# A nanobody against a Geoalkalibacter nucleotidyltransferase domain

How does a binder cover a surface where oily and charged groups sit side by side? This site on a nucleotidyltransferase domain-containing protein from Geoalkalibacter mixes aromatic rings and leucines with acids and an arginine. Burying the former is favorable, while burying the latter costs them their contact with water.

Target sequence: MKPILERSRPSVSVVDFSREQLMARLRALLGGEILVSAWLIGSCARGDAKPWSDIDLILVRETDLPFVERPRLFPCLDEMGVPVDLLVYTPEEFSALENHPTSFWRQAQKERLRLI

Starting nanobody (VHH): QVQLQESGGGLVQAGGSLRLSCAVSGSIFNIILMGWYRQAPGKQREFVASIASNGKTKYRDSVKGRFTISRDNAKNTVYLQMNSLKPEDTAVYYCNAVRLLDPELLPLGSYWGQGTQVTVSS

Folding the sequences together gives this model.
């Protein structure tokens, strides 16, 4: 049935929001979190997102957790209804990556938009 | 794969000095950051100092001007020179290394030493 196809899709897409609306929702969800900074990157930051695009975030906070476990610190982002890809760094790691430039970091610096 | 061995802790009177060492062995390529953290009883672990692969340093405000982090690449050793020590510097000091595992995906591996006790008596 054609309506069932729509029910099996995510109910919310990044293209259902303007970039300003998307950033406002992200700020509201992250506003209660322990963060030094938060950044929107990727296609949503560039303005070329597609309906199935993920939200890509860089989050900076103190933590003793291993890198791969850090996204679990932000369950609030499940409320976006769109997959959110998190890169969570400590302030020291974030600073070291900015001072150790790769082609990825140069592009991310150009496109990133500050949320917090 | 990265092993960290700390030394140089001990008991010292206020105003004194200590030098901590952290010897690094194992898979040391692509270490982007070395640092020192400390934890006093009943408190959360806190950042003390770091040194990036390009030599840039960062310090907790309360230790600026008293502590100096440095690196000897020939010995794969990072040092923390602690001068003008205060009783509030009393803690277990941990060495930390951060390694970039894949430059295209930017995952990090983080490695910790077992800690060395620093006790500053008044």
């Amino acid at each position: 049935m054609k309506p069932i196809l729509e029910r099996s899709r995510p109910s919310v897409s990044v293209v259902d929001f303007s970039r300003e609306q998307l950033m406002a929702r992200l700020r509201a969800l992250l506003g209660g979190e322990i963060l030094v900074s938060a950044w929107l990157i990727g296609s949503c930051a560039r303005g070329d997102a597609k309906p199935w695009s993920d939200i890509d975030l860089i989050l900076v906070r103190e933590t003793d957790l291993p890198f791969v476990e850090r996204p679990r610190l932000f369950p609030c982002l499940d409320e976006m209804g769109v997959p959110v890809d998190l890169l969570v760094y400590t302030p020291e790691e974030f600073s070291a990556l900015e001072n150790h430039p790769t082609s990825f970091w140069r592009q991310a610096q150009k496109e990133r938009l500050r949320l917090i | 794969q990265v092993q960290l061995q700390e030394s140089g802790g001990g008991l010292v009177q206020a105003g004194g000095s200590l030098r901590l060492s952290c010897a690094v062995s194992g898979s040391i390529f692509n270490i982007i950051l070395m640092g020192w953290y400390r934890q006093a009883p009943g408190k959360q672990r806190e950042f003390v100092a770091s040194i990036a692969s390009n030599g840039k340093t960062k310090y907790r405000d309360s230790v600026k001007g008293r502590f100096t982090i440095s690196r000897d690449n020939a010995k794969n050793t990072v040092y923390l020179q602690m001068n003008s020590l205060k009783p509030e510097d009393t803690a277990v000091y941990y060495c930390n290394a951060v390694r970039l595992l894949d430059p295209e995906l930017l995952p990090l591996g983080s490695y910790w030493g077992q800690g060395t006790q620093v006790t500053v008596s008044s």

Numbering runs sequentially along each chain, without an antibody scheme. Nothing here has been made or tested, and all structures and binding effects are predictions.

At the start, the binder's CDR3 loop lies against target Phe67, Tyr89 and Phe104. CDR1 meets the target helix carrying Glu92, Glu93, Ala96 and Leu97, and framework Arg45 forms a salt bridge with target Asp64. Each round is compared with the working design, the best so far.

## CDR3 and the CDR2 edge

What does L106I + L108F do in CDR3? The variant is predicted to bind worse. Binder Leu106 ordinarily hydrogen-bonds through its backbone to target Tyr89 and rests against Phe104 and Trp105, while binder Leu108 lies among target Phe67, Tyr89 and Glu93. Both replacements are hydrophobic, yet no reliable pose emerges, suggesting that shape matters too.

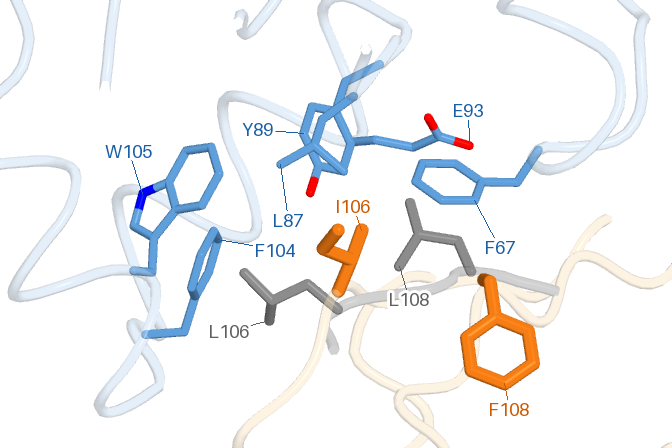
L106I + L108F near target Phe67, Tyr89 and Phe104, with old side chains gray, new ones orange and target residues blue. Dashes in these pictures mark polar contacts in a single prediction; only those that persist from model to model count as bonds in the text.

How does S53K + N54Y + L106V + L108I fare? Computed binding goes down. In CDR2, binder Ser53 and Asn54 only graze target His100 and Asn99, so the CDR3 leucines have more to lose. Valine and isoleucine branch closer to the backbone and may fit poorly, but the uncertain pose leaves the cause open.

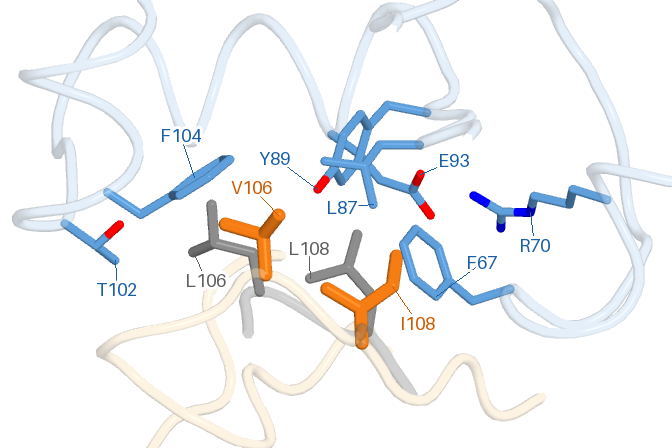
L106V + L108I near target Phe67, Tyr89 and Phe104.

What about N54S + K58N, both in CDR2? Predicted affinity is about the same, and the starting sequence stays. Binder Ser54 brushes target Asn99 as the asparagine does, and binder Asn58 keeps a faint touch on target Glu92 while losing one on Pro91. Such light contacts probably contribute little.

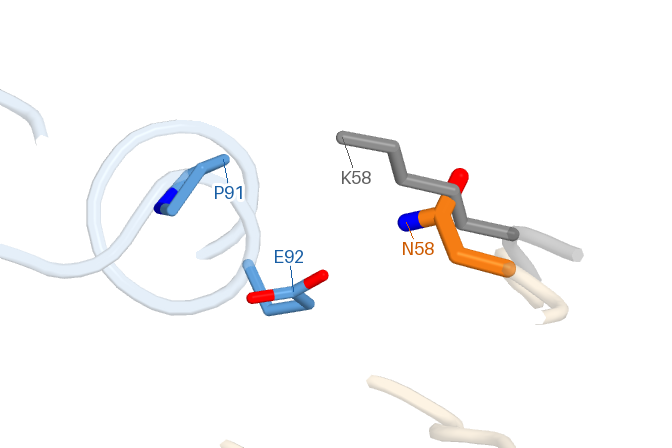
K58N beside target Pro91 and Glu92.

What follows from K56Y + L106W + P107Y + L108M? The set is expected to reduce affinity. Binder Lys56 only skims target Ser95 and Asn99, but the other replacements rebuild the stretch covering the target's aromatic rings, including binder Pro107 on Phe67. The new rings may crowd it, though the variant cannot be placed with confidence.

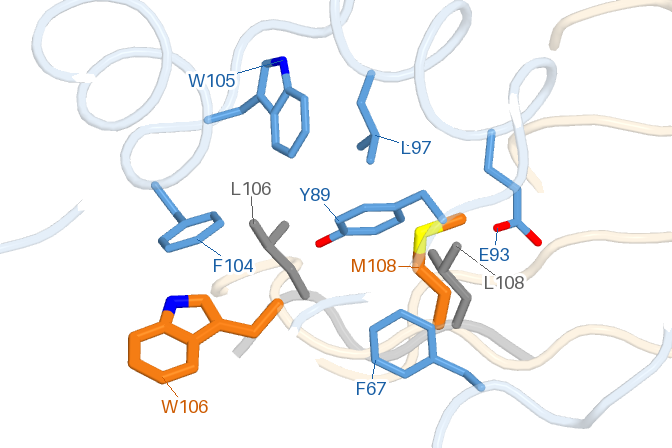
L106W + L108M near target Phe67, Tyr89 and Trp105.

How does K58S + L105R + L106G + S110N compare? Computed binding goes up, and this becomes the working design. Binder Ser110 has no lasting contact, whereas Asn110 hydrogen-bonds to the backbone of target Phe67 and to Arg70 and Glu93. An amide both donates and accepts hydrogen bonds, which suits these mixed partners.

Binder Gly106 gives up the leucine's packing but keeps the backbone bond to target Tyr89. The binder's Arg105 and Ser58 touch only lightly, while its Ser50 and Trp112 gain contact with target Glu92 and Asp64, respectively. Asn110 is a plausible contributor, but no replacement is isolated.

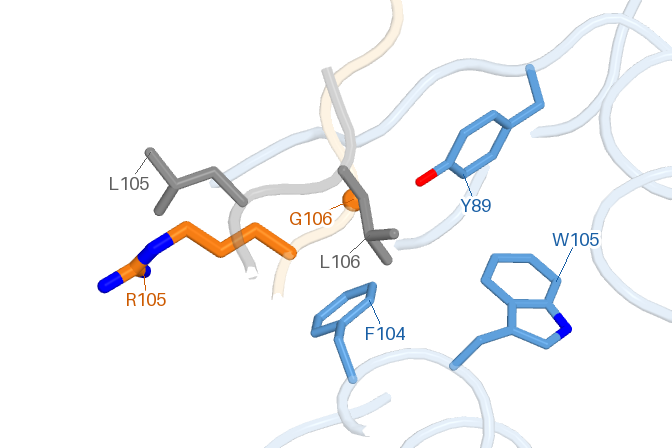
L106G + L105R near target Tyr89, Phe104 and Trp105.

## Around target Phe67 and Glu93

What happens with L33F + V98E + L108I + N110Y? The variant is predicted to bind far worse. In the working design, binder Leu33 in CDR1 rests on target Glu92, Glu93 and Ala96, and binder Val98 in CDR3 on Glu93. No dependable pose remains. Placing an acid beside Glu93 could be costly, as could losing the binder's Asn110 amide or reshaping its Leu108.

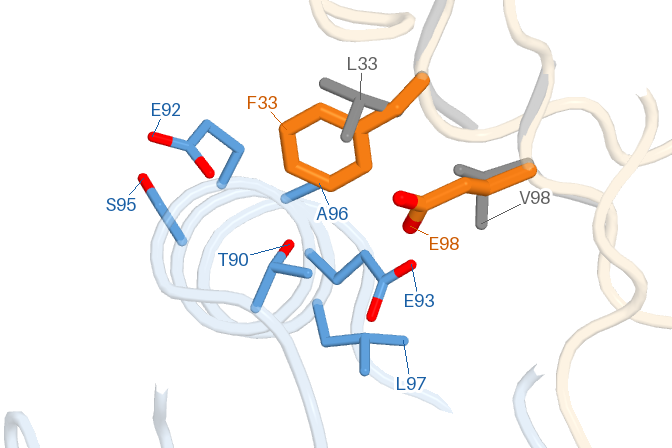
L33F + V98E laid onto the earlier design's pose, near target Glu92, Glu93 and Ala96.

And P103N + L108R, both in CDR3? Computed binding drops sharply. Binder Pro103 makes only glancing contact with target Thr102 and Ser103, so suspicion falls on Arg108. Although it could in principle pair with target Glu93, it brings charge to a largely aromatic spot, and no clear pose forms.

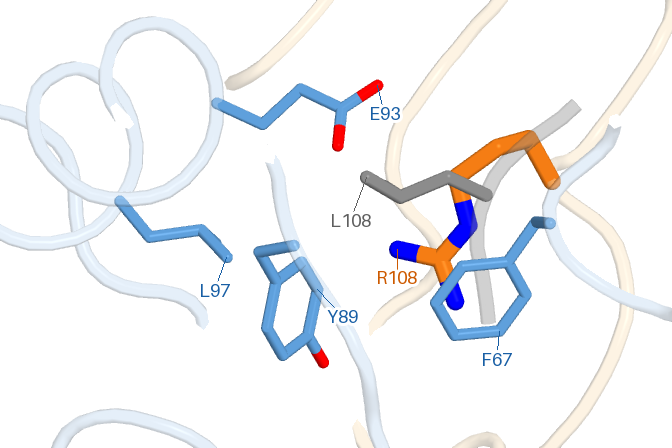
L108R among target Phe67, Tyr89, Glu93 and Leu97.

What comes of P103E + P107L? The pair is expected to enhance affinity greatly and is carried forward. Binder Glu103 packs against target Thr102, which the proline only grazes, and binder Leu107 takes over the contact with target Phe67. Leucine may cover that ring better, and removing the prolines may let the loop settle. Their separate shares are unknown.

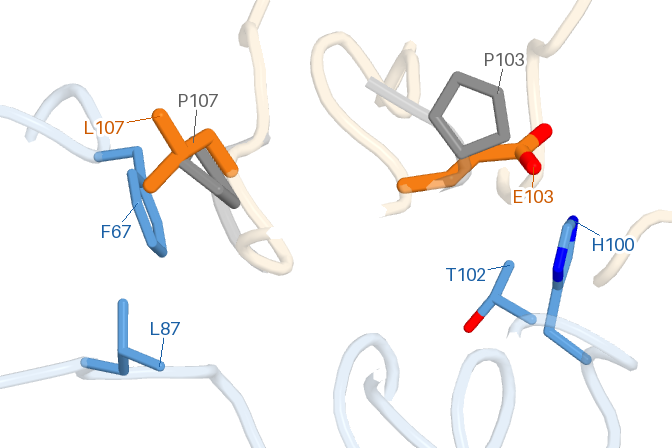
P103E + P107L near target Phe67 and Thr102.

Where does S58F + E103P + L107G + N110S lead? Predicted binding weakens. Binder Phe58 gains packing on target Glu92 and Ser95, and the restored Pro103 still meets target Thr102. However, binder Gly107 scarcely reaches target Phe67, and Ser110 loses the asparagine's hydrogen bonds. These losses appear to outweigh the added ring.

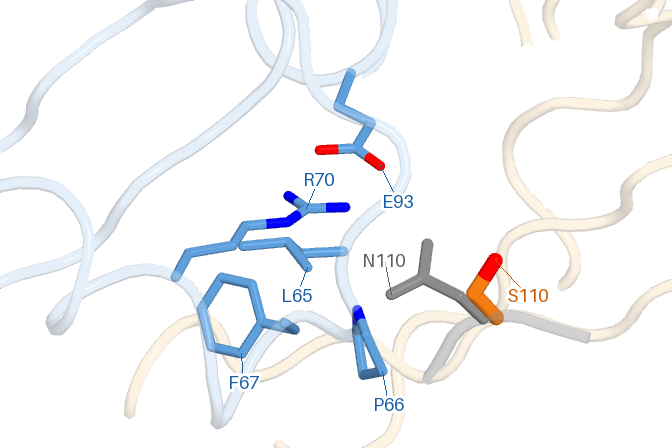
N110S near target Phe67, Arg70 and Glu93.

What is the effect of E104N + L107V? Computed binding goes down steeply. Binder residue 104 brushes target Phe104 either way, Val107 still lies on target Phe67, and binder Ile32 even gains contact with target Ala96. The shorter valine or the lost charge might matter, but the contacts do not explain the decline.

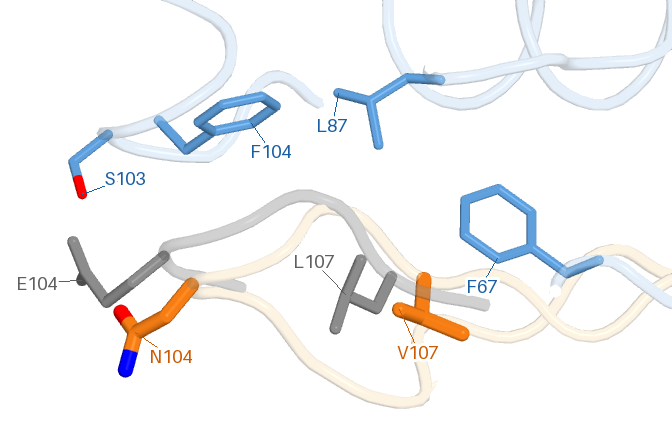
L107V + E104N near target Phe67 and Phe104.

## CDR1, CDR3 and the target helices

How does I32L + S58R turn out? It is expected to reduce affinity. In CDR1, binder Ile32 packs against target Leu97 and His100, whereas Leu32 keeps Leu97 and trades His100 for Ala96. Binder Arg58 merely skims target Ser95, forming no salt bridge with nearby Glu92. Losing the histidine contact is a possible cause.

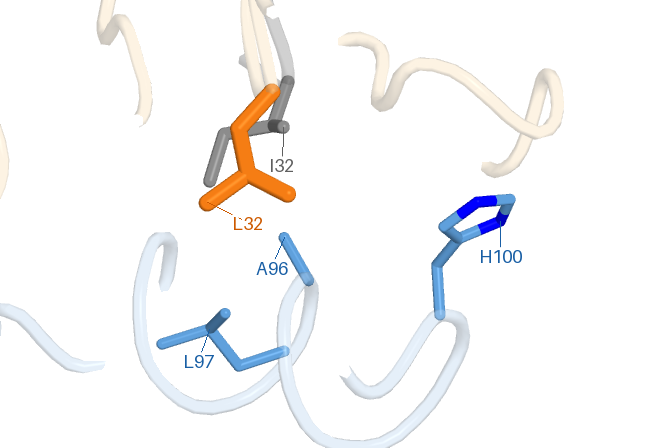
I32L beside target Ala96, Leu97 and His100.

What does L100V + L108F bring to CDR3? Predicted affinity falls a long way. In the working design, binder Leu100 rests on target His100, and Leu108 reaches target Leu97 as well as Phe67, Tyr89 and Glu93. Valine may fall short and phenylalanine may be too broad, but there is no trustworthy pose to check.

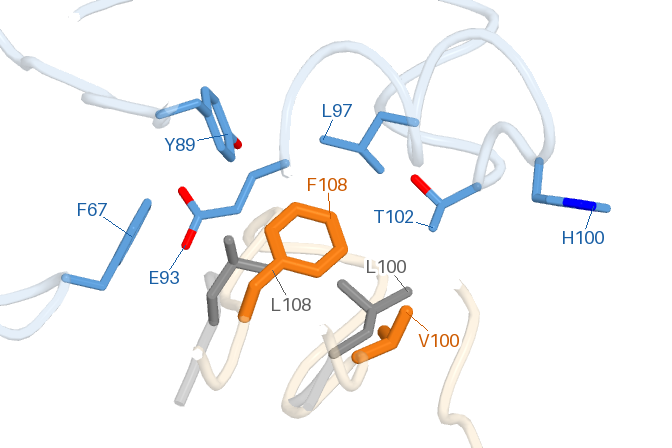
L108F + L100V near target Phe67, Tyr89, Leu97 and His100.

What about I32T + L108D? This variant is predicted to bind much worse. Both original binder side chains contact target Leu97, and both replacements are smaller and more polar. The pose becomes uncertain, plausibly because hydrophobic cover is lost and Asp108 brings negative charge toward target Glu93.

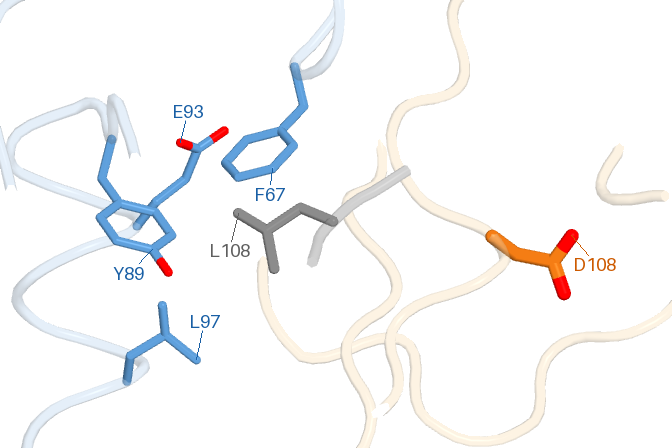
L108D laid onto the earlier design's pose, near target Phe67, Tyr89 and Glu93.

How does R105M + N110I perform? Computed binding goes down. Binder Met105, like the arginine, only grazes target Leu87 and Phe104, adding a light touch on Tyr89. Binder Ile110 packs against target Phe67 and Arg70, but its side chain cannot hydrogen-bond. Packing seems a poor substitute for the amide's polar contacts.

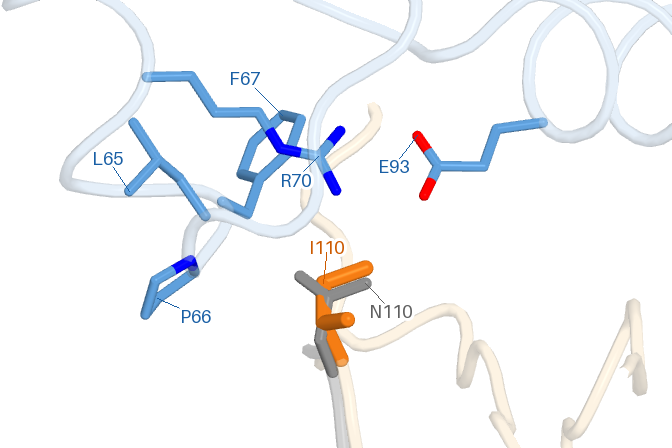
N110I near target Phe67, Arg70 and Glu93.

What results from L108W + N110W? A large loss of affinity is predicted. The binder's leucine and asparagine both contact target Phe67 and Glu93, so the bulky indoles would compete for neighboring space. Crowding and lost hydrogen bonds could explain why no convincing pose appears.

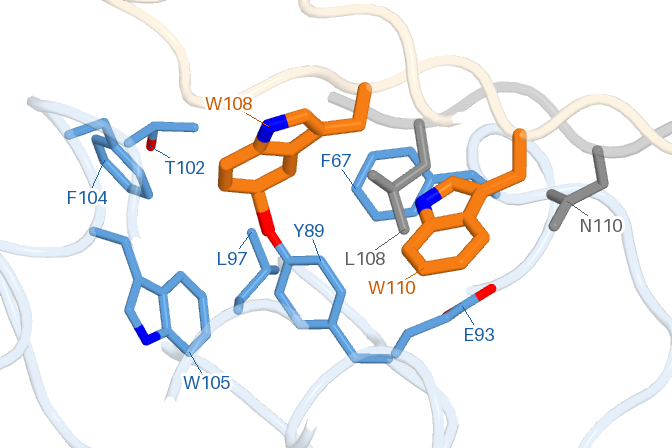
L108W + N110W near target Phe67, Tyr89 and Glu93.

And V98R + E103Q? Computed binding falls markedly. Glutamine keeps roughly the shape of binder Glu103, which lies on target Thr102. Arginine is far longer than binder Val98 and may not fit against target Glu93, despite its complementary charge. With the pose unresolved, that remains an inference.

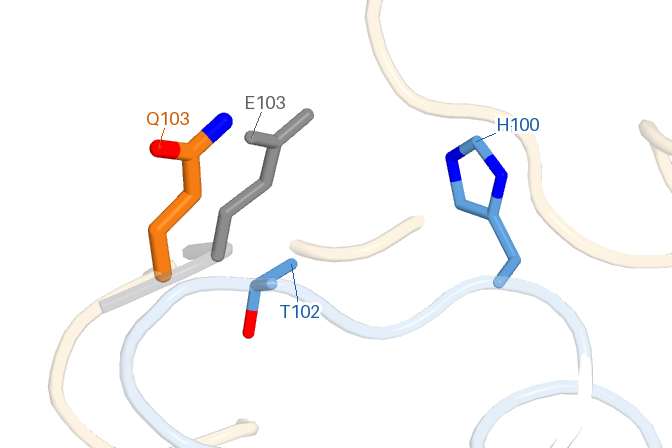
E103Q beside target His100 and Thr102.

What does L33Y + R105Q change? It is expected to reduce affinity substantially. Binder Arg105 hardly touches the target, while Leu33 sits against target Glu92 and Glu93. As in the round with phenylalanine at 33, the variant finds no secure pose, hinting that a ring is too bulky there.

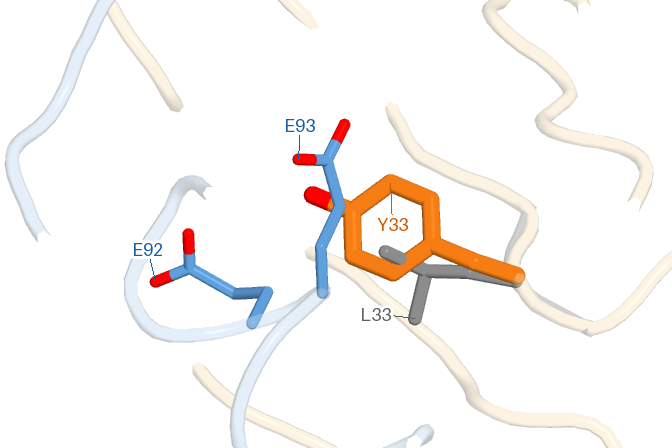
L33Y laid onto the earlier design's pose, beside target Glu92 and Glu93.

What happens with I28L + L101I, in CDR1 and CDR3? The variant is predicted to bind better and becomes the working design. Neither position makes steady contact with the target, before or after. Elsewhere, binder Ile32 gains packing on target Ala96, binder Asn54 settles against target Asn99, and binder Glu103 adds a backbone hydrogen bond to target Thr102. The effect is presumably indirect, through loop shape.

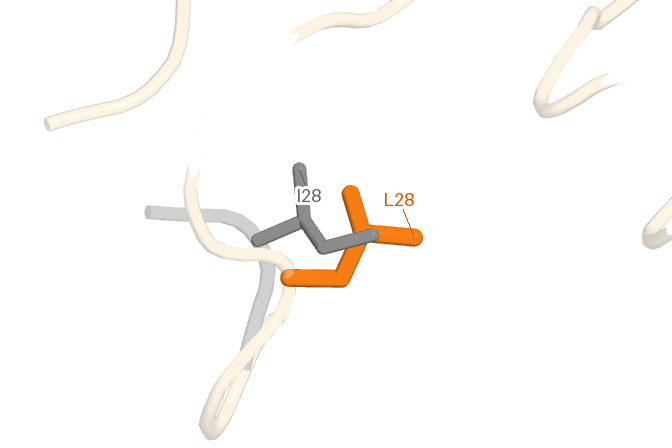
I28L, with no target residue close enough to be drawn.

## The whole interface

The best design overall carries I28L + K58S + L101I + P103E + L105R + L106G + P107L + S110N. It is predicted to bind far better than the start, with a confidently modelled interface.

Final sequence: QVQLQESGGGLVQAGGSLRLSCAVSGSLFNIILMGWYRQAPGKQREFVASIASNGKTSYRDSVKGRFTISRDNAKNTVYLQMNSLKPEDTAVYYCNAVRLIDEERGLLGNYWGQGTQVTVSS

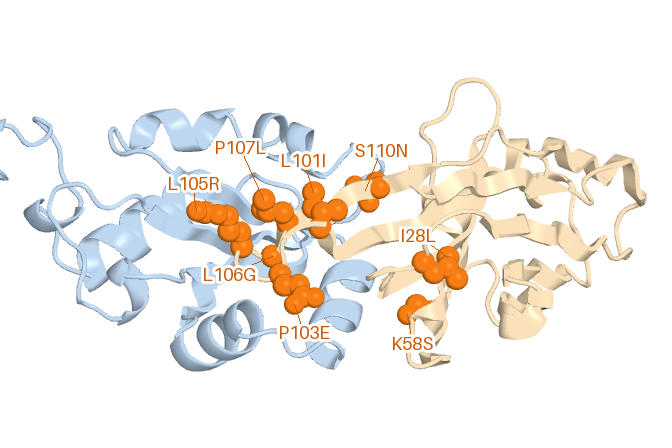
The final complex, with the target pale blue, the binder pale orange and side chains that differ from the start as orange spheres.

What does this target want from a binder? The predictions favor leucines at binder positions 107 and 108, covering target Phe67 and, from 108, Tyr89. Beside them, Asn110 supplies an amide for target Arg70, Glu93 and the Phe67 backbone. Position 106 bonds to target Tyr89 through its backbone, so glycine suffices, and binder Glu103 lies on target Thr102.

Along the helix from target Glu92 to Leu97, the predictions favor the binder's aliphatic Ile32, Leu33, Val98 and Leu100. Framework Tyr37, Arg45 and Trp112 gather around target Asp64, and Phe47 meets target Glu62 and Glu92.

The computed results argue against rings at binder position 33, charge at 98, shorter side chains at 107, and giving up Asn110. Every variant that replaces Leu108 also loses a well-defined pose. Because the replacements always come in groups, these preferences are inferred from patterns across rounds.